Mutating a nanobody against a Marinicauda STAS domain-containing protein

The target was a STAS domain-containing protein from Marinicauda: MGNKDFSYSGRVLPPGDILYLGLKGRMSPATTRRSVPRVREALVSRGLRALVLDYSRVNFLHNEVQFDHVTGRLAHLLPRNLVTAVVYSSASKPHAIMLTRALQASGLLVGAFANRRDAITWTRRVLTLRDTTDIALARSA

The starting nanobody, numbered sequentially rather than by an antibody scheme: EVQLVESGGGLVQAGGSLRLSCVASGILIDDNLLAWYRQPPGNERDWVATIDGTLILYADSVKGRFTVSRDNAKNTLYLQMNSLEPEDTATYYCWDFDSNIWGQGTLVTVSS

Structure prediction before any mutation:
Amino acid sequence: MGNKDFSYSGRVLPPGDILYLGLKGRMSPATTRRSVPRVREALVSRGLRALVLDYSRVNFLHNEVQFDHVTGRLAHLLPRNLVTAVVYSSASKPHAIMLTRALQASGLLVGAFANRRDAITWTRRVLTLRDTTDIALARSA
Amino acid sequence: EVQLVESGGGLVQAGGSLRLSCVASGILIDDNLLAWYRQPPGNERDWVATIDGTLILYADSVKGRFTVSRDNAKNTLYLQMNSLEPEDTATYYCWDFDSNIWGQGTLVTVSS
Repeated sequence: MGNKDFSYSGRVLPPGDILYLGLKGRMSPATTRRSVPRVREALVSRGLRALVLDYSRVNFLHNEVQFDHVTGRLAHLLPRNLVTAVVYSSASKPHAIMLTRALQASGLLVGAFANRRDAITWTRRVLTLRDTTDIALARSA
Repeated sequence: EVQLVESGGGLVQAGGSLRLSCVASGILIDDNLLAWYRQPPGNERDWVATIDGTLILYADSVKGRFTVSRDNAKNTLYLQMNSLEPEDTATYYCWDFDSNIWGQGTLVTVSS
């Protein structure tokens, strides 16, 4: 039932180091379980530095225990230097906040946003700041 | 229909060991994400450990003392509990992520 109404779109955003993942429809626990390793594989195999998770069009079918497990899995599996932005709607906001808090507690840099534009803008700014810091450290070595 | 049946609980002295079993039907242990939870008397259910393929995670309170394993031929999940402490006293539950089905639980009592 839930899988029939679910779709996703994934793309790498310019300049080429941000994965945008947009979820739409009713997402089941089983679909989420299968998708988490695929997200990690996409990030690691392509050397991507940021993830924009767009939850603005998704309705999660998870209860609190099931979704808490999802947040823990992502906190464990996502690369340690990954920048993550979560986009929410009123319907998905509770899940987006749970995820944001879990990832932040695990040490990841995460922001939550009510719209896609702010999420992407923030993500690009953070990556630029890290590049500036990396240049400064390399010059001081 | 997913069904999980825990067994192996009992009374043990502090420092002792027990092995819990969770026999599954309606799902394949090696294809699914499973977890152990425990509920101490008068308290909420606490996460203990998770197994998903080759990924195994433990709560900090049990790391180094508890080990999760499985026997795919018997469709059974195990929790080996060593160096038991009175604080480990609880009803232990097996849980399937996809179905949100819990077992009935098995009581572990650790005496001092």

All structures and binding outcomes here were computed, and none was measured.

Trial 1. N100→F was predicted to fall far short of the running best, the starting nanobody. In CDR3, N100 had hydrogen-bonded to target N63 and rested against target Q66. Phenylalanine cannot make that bond, and its ring may have been too bulky for this polar spot. The variant had no reliable modelled pose.

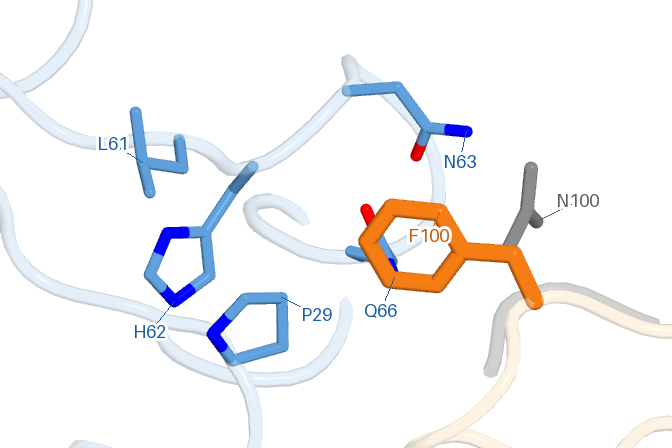
N100→F overlaid on the earlier pose near target N63 and Q66, with the old side chain gray, the new one orange and target residues blue. Throughout, dashed lines are the polar contacts of just the one model drawn; the text goes by what most predictions agree on, which may be fewer bonds.

Trial 2. The D31→E, L33→F variant was dropped, with far weaker predicted binding. Both CDR1 residues had touched target R33, D31 through a backbone hydrogen bond and L33 through packing. The larger side chains may have disturbed that fit, but the pose was too uncertain to blame either.

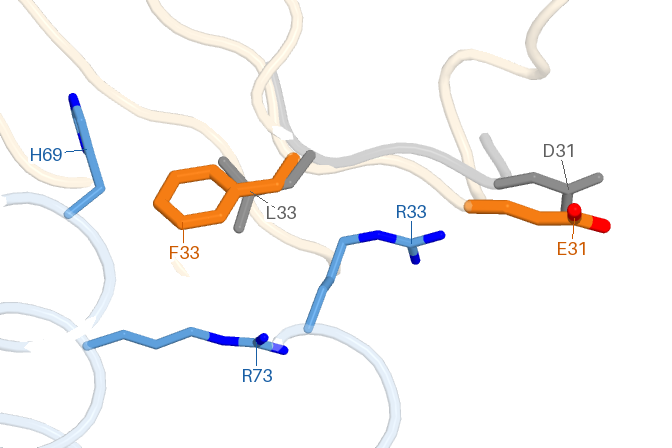
D31→E and L33→F with target R33, H69 and R73.

Trial 3. With L33→P, predicted affinity sank below the running best, and no dependable pose emerged. Proline has less reach than leucine and constrains the backbone, so it plausibly gave up the packing on target R33 or bent CDR1.

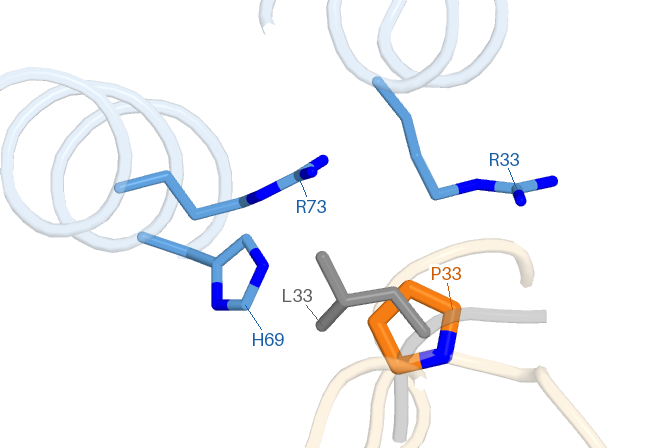
L33→P with target R33, H69 and R73.

Trial 4. D98→E outperformed the running best in the predictions and was carried forward. Like the aspartate, this CDR3 glutamate lay against target A30 and formed a salt bridge with target R33. Binder D52 now also packed and paired with that arginine, while binder L55 shifted from target H76 to L77. The extra methylene may have let R33 settle where both acids could reach it.

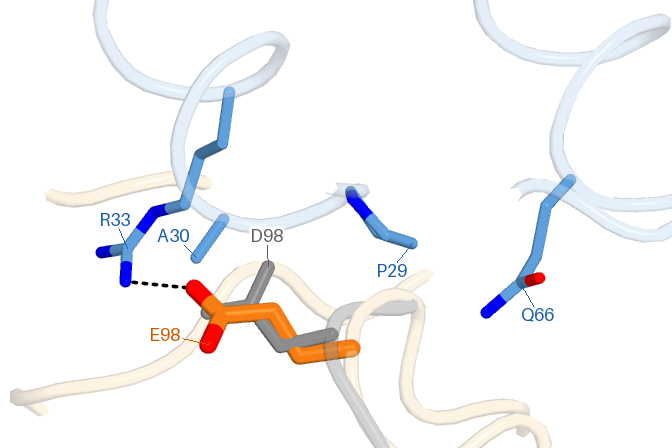
D98→E with target P29, A30, R33 and Q66.

Trial 5. The N32→D, L33→I, F97→W variant was discarded, as it was predicted to bind far worse. Binder N32 had only grazed target R33, but L33 had packed against target R33, H69 and R73, and F97 against target P29, R33, Q66, H69 and V70. Tryptophan could have overfilled that enclosed site, though without a trustworthy pose the three mutations could not be disentangled.

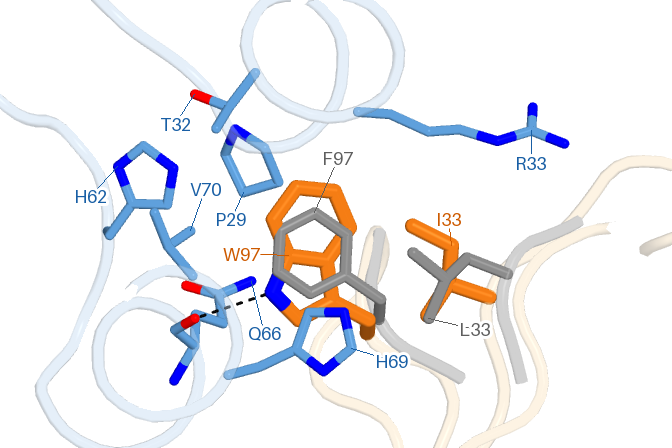
F97→W and L33→I with target residues including R33, Q66, H69 and V70.

Trial 6. For A35→P, W95→Y and N100→P together, predicted affinity fell far below the running best. P35 in CDR1 pressed closer to target H69 than alanine had. However, W95 in CDR3 had covered target V65, Q66 and H69, whereas tyrosine kept only V65, and P100 lost the hydrogen bond to target N63. Those CDR3 losses probably outweighed the added contact.

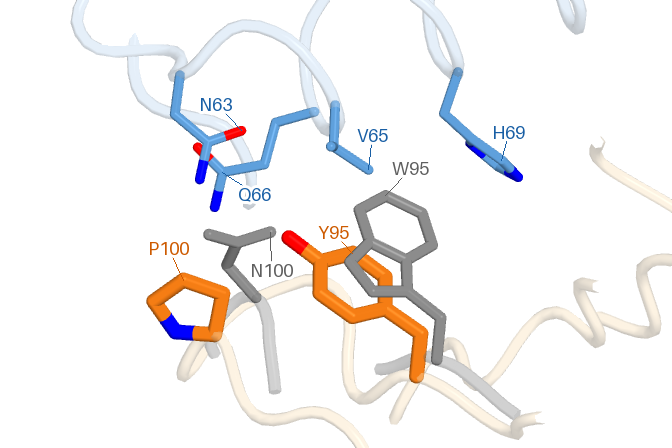
W95→Y and N100→P with target N63, V65, Q66 and H69.

Trial 7. The set L33→I, D52→E, N100→M was predicted to underperform the running best by a wide margin, and its pose was unresolved. D52 in CDR2 had bridged target R33 and R73, an arrangement a longer acid might not preserve. Methionine also removed the amide that bonded to target N63, and isoleucine reshaped the CDR1 packing. Any of these could have contributed.

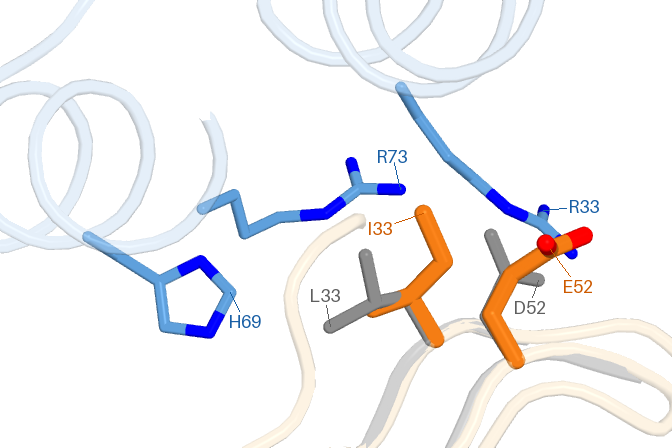
D52→E and L33→I overlaid on the earlier pose, with target R33, H69 and R73.

Trial 8. The L33→Y, F97→L variant was a keeper, predicted to bind better, and became the running best. Y33 retained leucine's packing on target R33, H69 and R73 and added a hydrogen bond to H69. The smaller L97 gave up target P29 and H69 but still touched R33, Q66 and V70, keeping its backbone bond to Q66. Binder Y37, in the framework, replaced binder T50 as a hydrogen-bond partner of H69, and binder E98 gained a salt bridge to target R34. Shrinking one side chain may have made room for the other, but neither was tested alone.

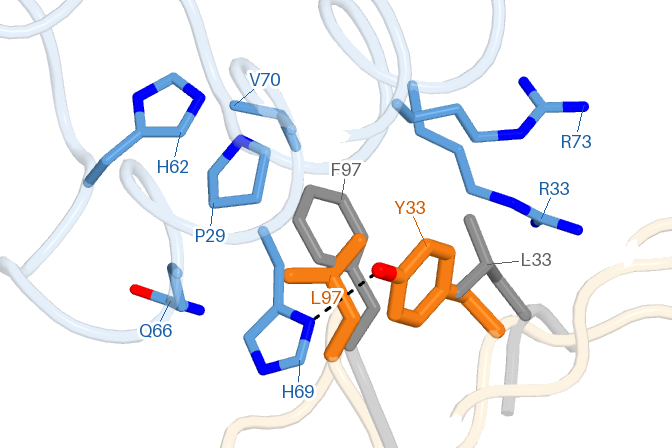
F97→L and L33→Y with target residues including R33, Q66, H69, V70 and R73.

Trial 9. With Y33→E and L55→T, modelled affinity dropped far below the running best. E33 still hydrogen-bonded to target H69 and even added a salt bridge to target R73, but neither it nor binder Y37 packed on H69 any longer. In CDR2, T55 lost leucine's contact with target H76 and only brushed R73. Binder E98 also lost its bridge to target R34. The new charge pair apparently could not repay these losses.

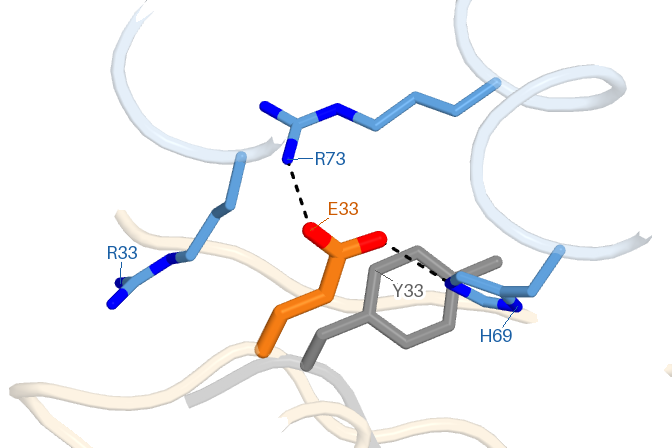
Y33→E with target R33, H69 and R73.

Trial 10. L55→D roughly matched the running best in predicted binding and was not kept. Leucine had leaned on target H76, whereas aspartate packed against target R73 and formed a salt bridge with it. This looked like an even trade of a nonpolar contact for a charged one.

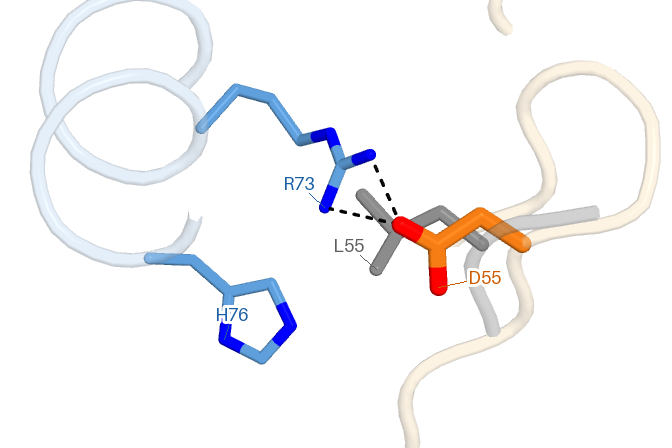
L55→D with target R73 and H76.

Trial 11. The N32→R variant brought no real predicted gain or loss and was set aside. Both side chains only skimmed target R33, although binder Y33 lost its packing on target R73. Position 32 seemed peripheral enough to accept a positive charge near an arginine.

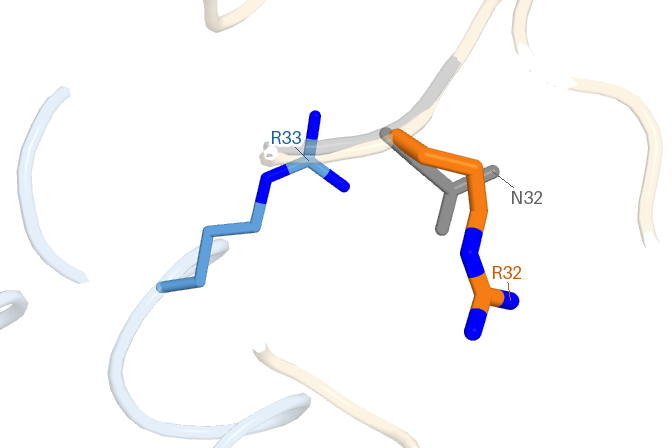
N32→R with target R33.

Trial 12. With D31→E, A35→H and E98→Y, expected affinity sank far below the running best, and no credible pose remained. Tyrosine removed the charge with which E98 had engaged target R33 and R34, a likely cost. Histidine also added bulk where A35 had just reached target H69, and D31 had supplied a backbone bond to R33, so the cause was not isolated.

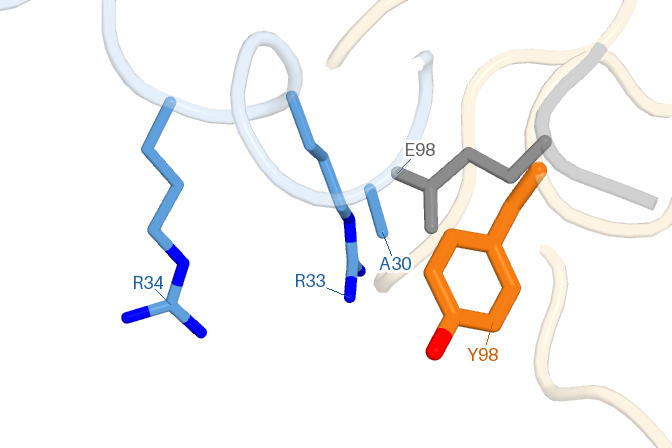
E98→Y with target A30, R33 and R34.

Trial 13. The set I29→V, L55→D, L57→F was predicted to beat the running best and replaced it. Position 29 in CDR1 made no lasting target contact either way, and D55 again paired with target R73. In CDR2, L57 had hardly reached target H76, while F57 packed on both R73 and H76. Since L55→D alone had been neutral, the ring was the likeliest source of the gain, perhaps covering the histidine that L55 had left. An indirect effect of V29 remained possible.

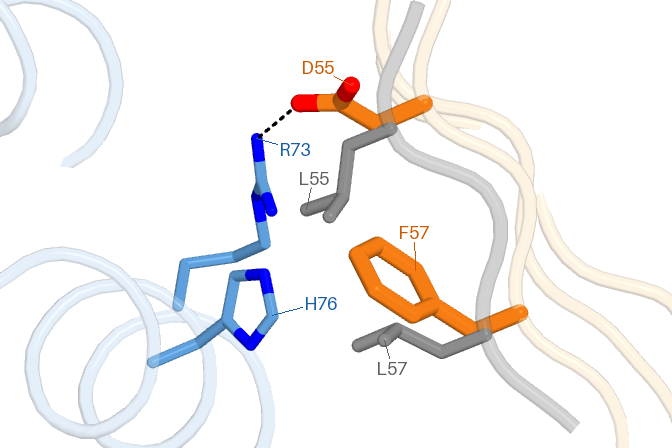
L55→D and L57→F with target R73 and H76.

Trial 14. The D55→N, W95→R, N100→P variant was dropped for far poorer predicted binding, with no convincing pose. It neutralized a partner of target R73, put a positive side chain where tryptophan had covered target V65, Q66 and H69, and removed the amide bonded to target N63. Each was a plausible liability.

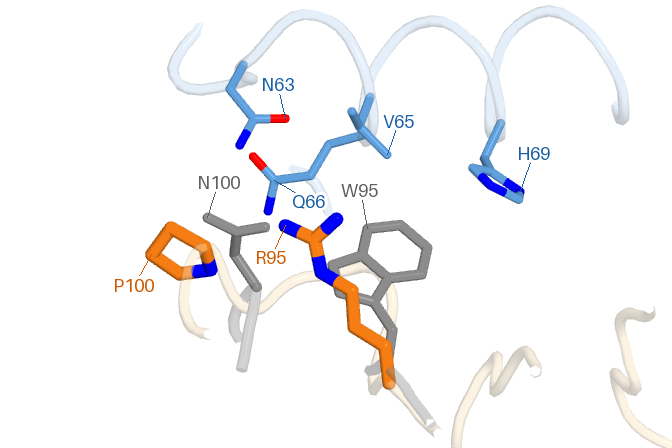
W95→R and N100→P overlaid on the earlier pose, with target N63, V65, Q66 and H69.

Trial 15. For N32→L, Y33→W and D52→N, computed affinity fell far below the running best, and the pose was uncertain. N32 had contributed little contact. Tryptophan, however, replaced a tyrosine hydrogen-bonded to target H69 with a bulkier ring, and asparagine could not reproduce D52's salt bridges to target R33 and R73. Those two mutations were the more likely causes.

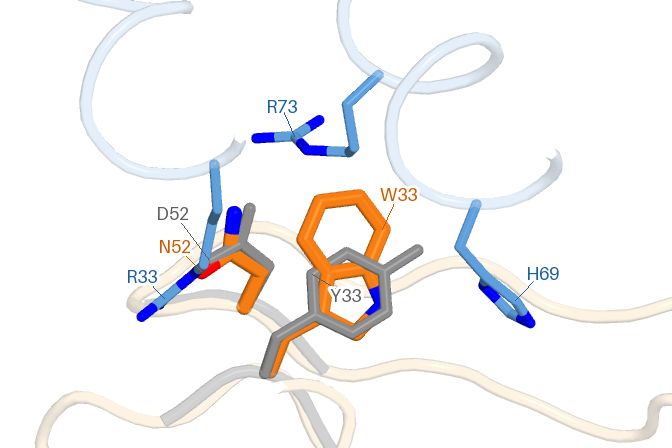
Y33→W and D52→N overlaid on the earlier pose, with target R33, H69 and R73.

Trial 16. F57→Y was predicted to underperform the running best. Phenylalanine had touched target R73 and H76, but tyrosine kept only H76. The added hydroxyl may have shifted the ring away from the arginine, supporting the idea that this packing mattered.

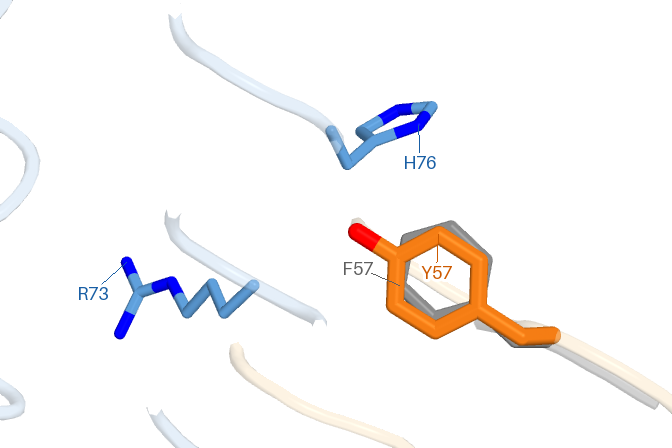
F57→Y with target R73 and H76.

Trial 17. The N32→Y, Y33→L, D55→L variant was rejected, predicted to bind far worse. Y32, like asparagine, scarcely met target R33. L33 kept contact with target R33 and H69 but lost R73 and the hydrogen bond to H69, although binder T50 gained one there. L55 returned to target H76, abandoning the R73 salt bridge, and binder F57 also left R73. Stripping so much from that arginine probably contributed.

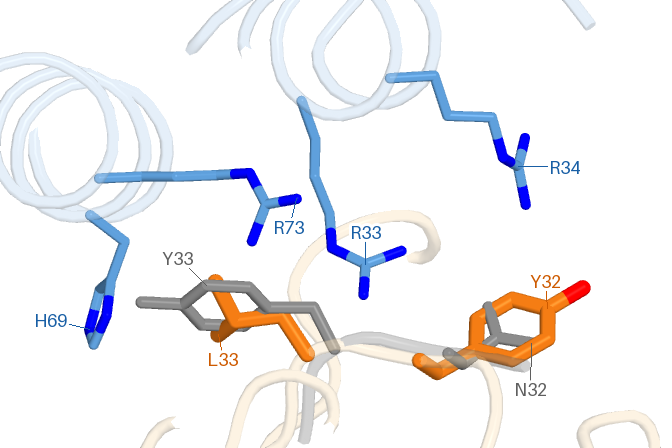
Y33→L and N32→Y with target R33, R34, H69 and R73.

The best design overall came from trial 13 and was predicted to bind far better than the start, with a confidently modelled interface. It carried I29→V, L33→Y, L55→D, L57→F, F97→L and D98→E: EVQLVESGGGLVQAGGSLRLSCVASGILVDDNYLAWYRQPPGNERDWVATIDGTDIFYADSVKGRFTVSRDNAKNTLYLQMNSLEPEDTATYYCWDLESNIWGQGTLVTVSS

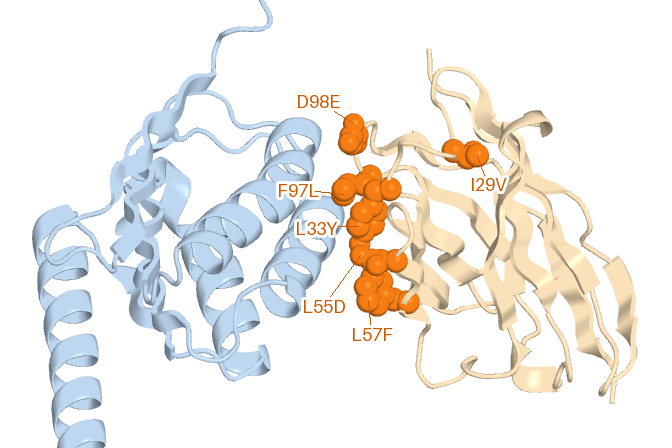
The final complex, with the target pale blue, the binder pale orange and side chains that differ from the start as orange spheres.

The predictions favored a binder that met this mostly helical site with both acids and close packing. Target R33 and R73 were best served by aspartate at binder position 52, between them, and glutamate at 98, facing R33, which also bonded to binder D31's backbone. Aspartate at 55 added another partner for R73, though alone it did no better than leucine.

Around those charges, the favored binder residues were tyrosine at 33, paired with leucine at 97, and tyrosine at 37. Both tyrosines packed on and hydrogen-bonded to target H69, while the leucine lay against target R33, Q66 and V70. Phenylalanine suited binder position 57, across target R73 and H76. Tryptophan at 95 covered target V65, Q66 and H69, and asparagine at 100 bonded to target N63.

The predictions argued most directly against phenylalanine at binder position 100, proline at 33 and tyrosine at 57, each tested alone. Replacing binder D31, A35, D52 or W95, or removing the charge at 98, also fared badly, but only in combinations. An extra salt bridge was no guarantee of better predicted binding when packing was lost to make it.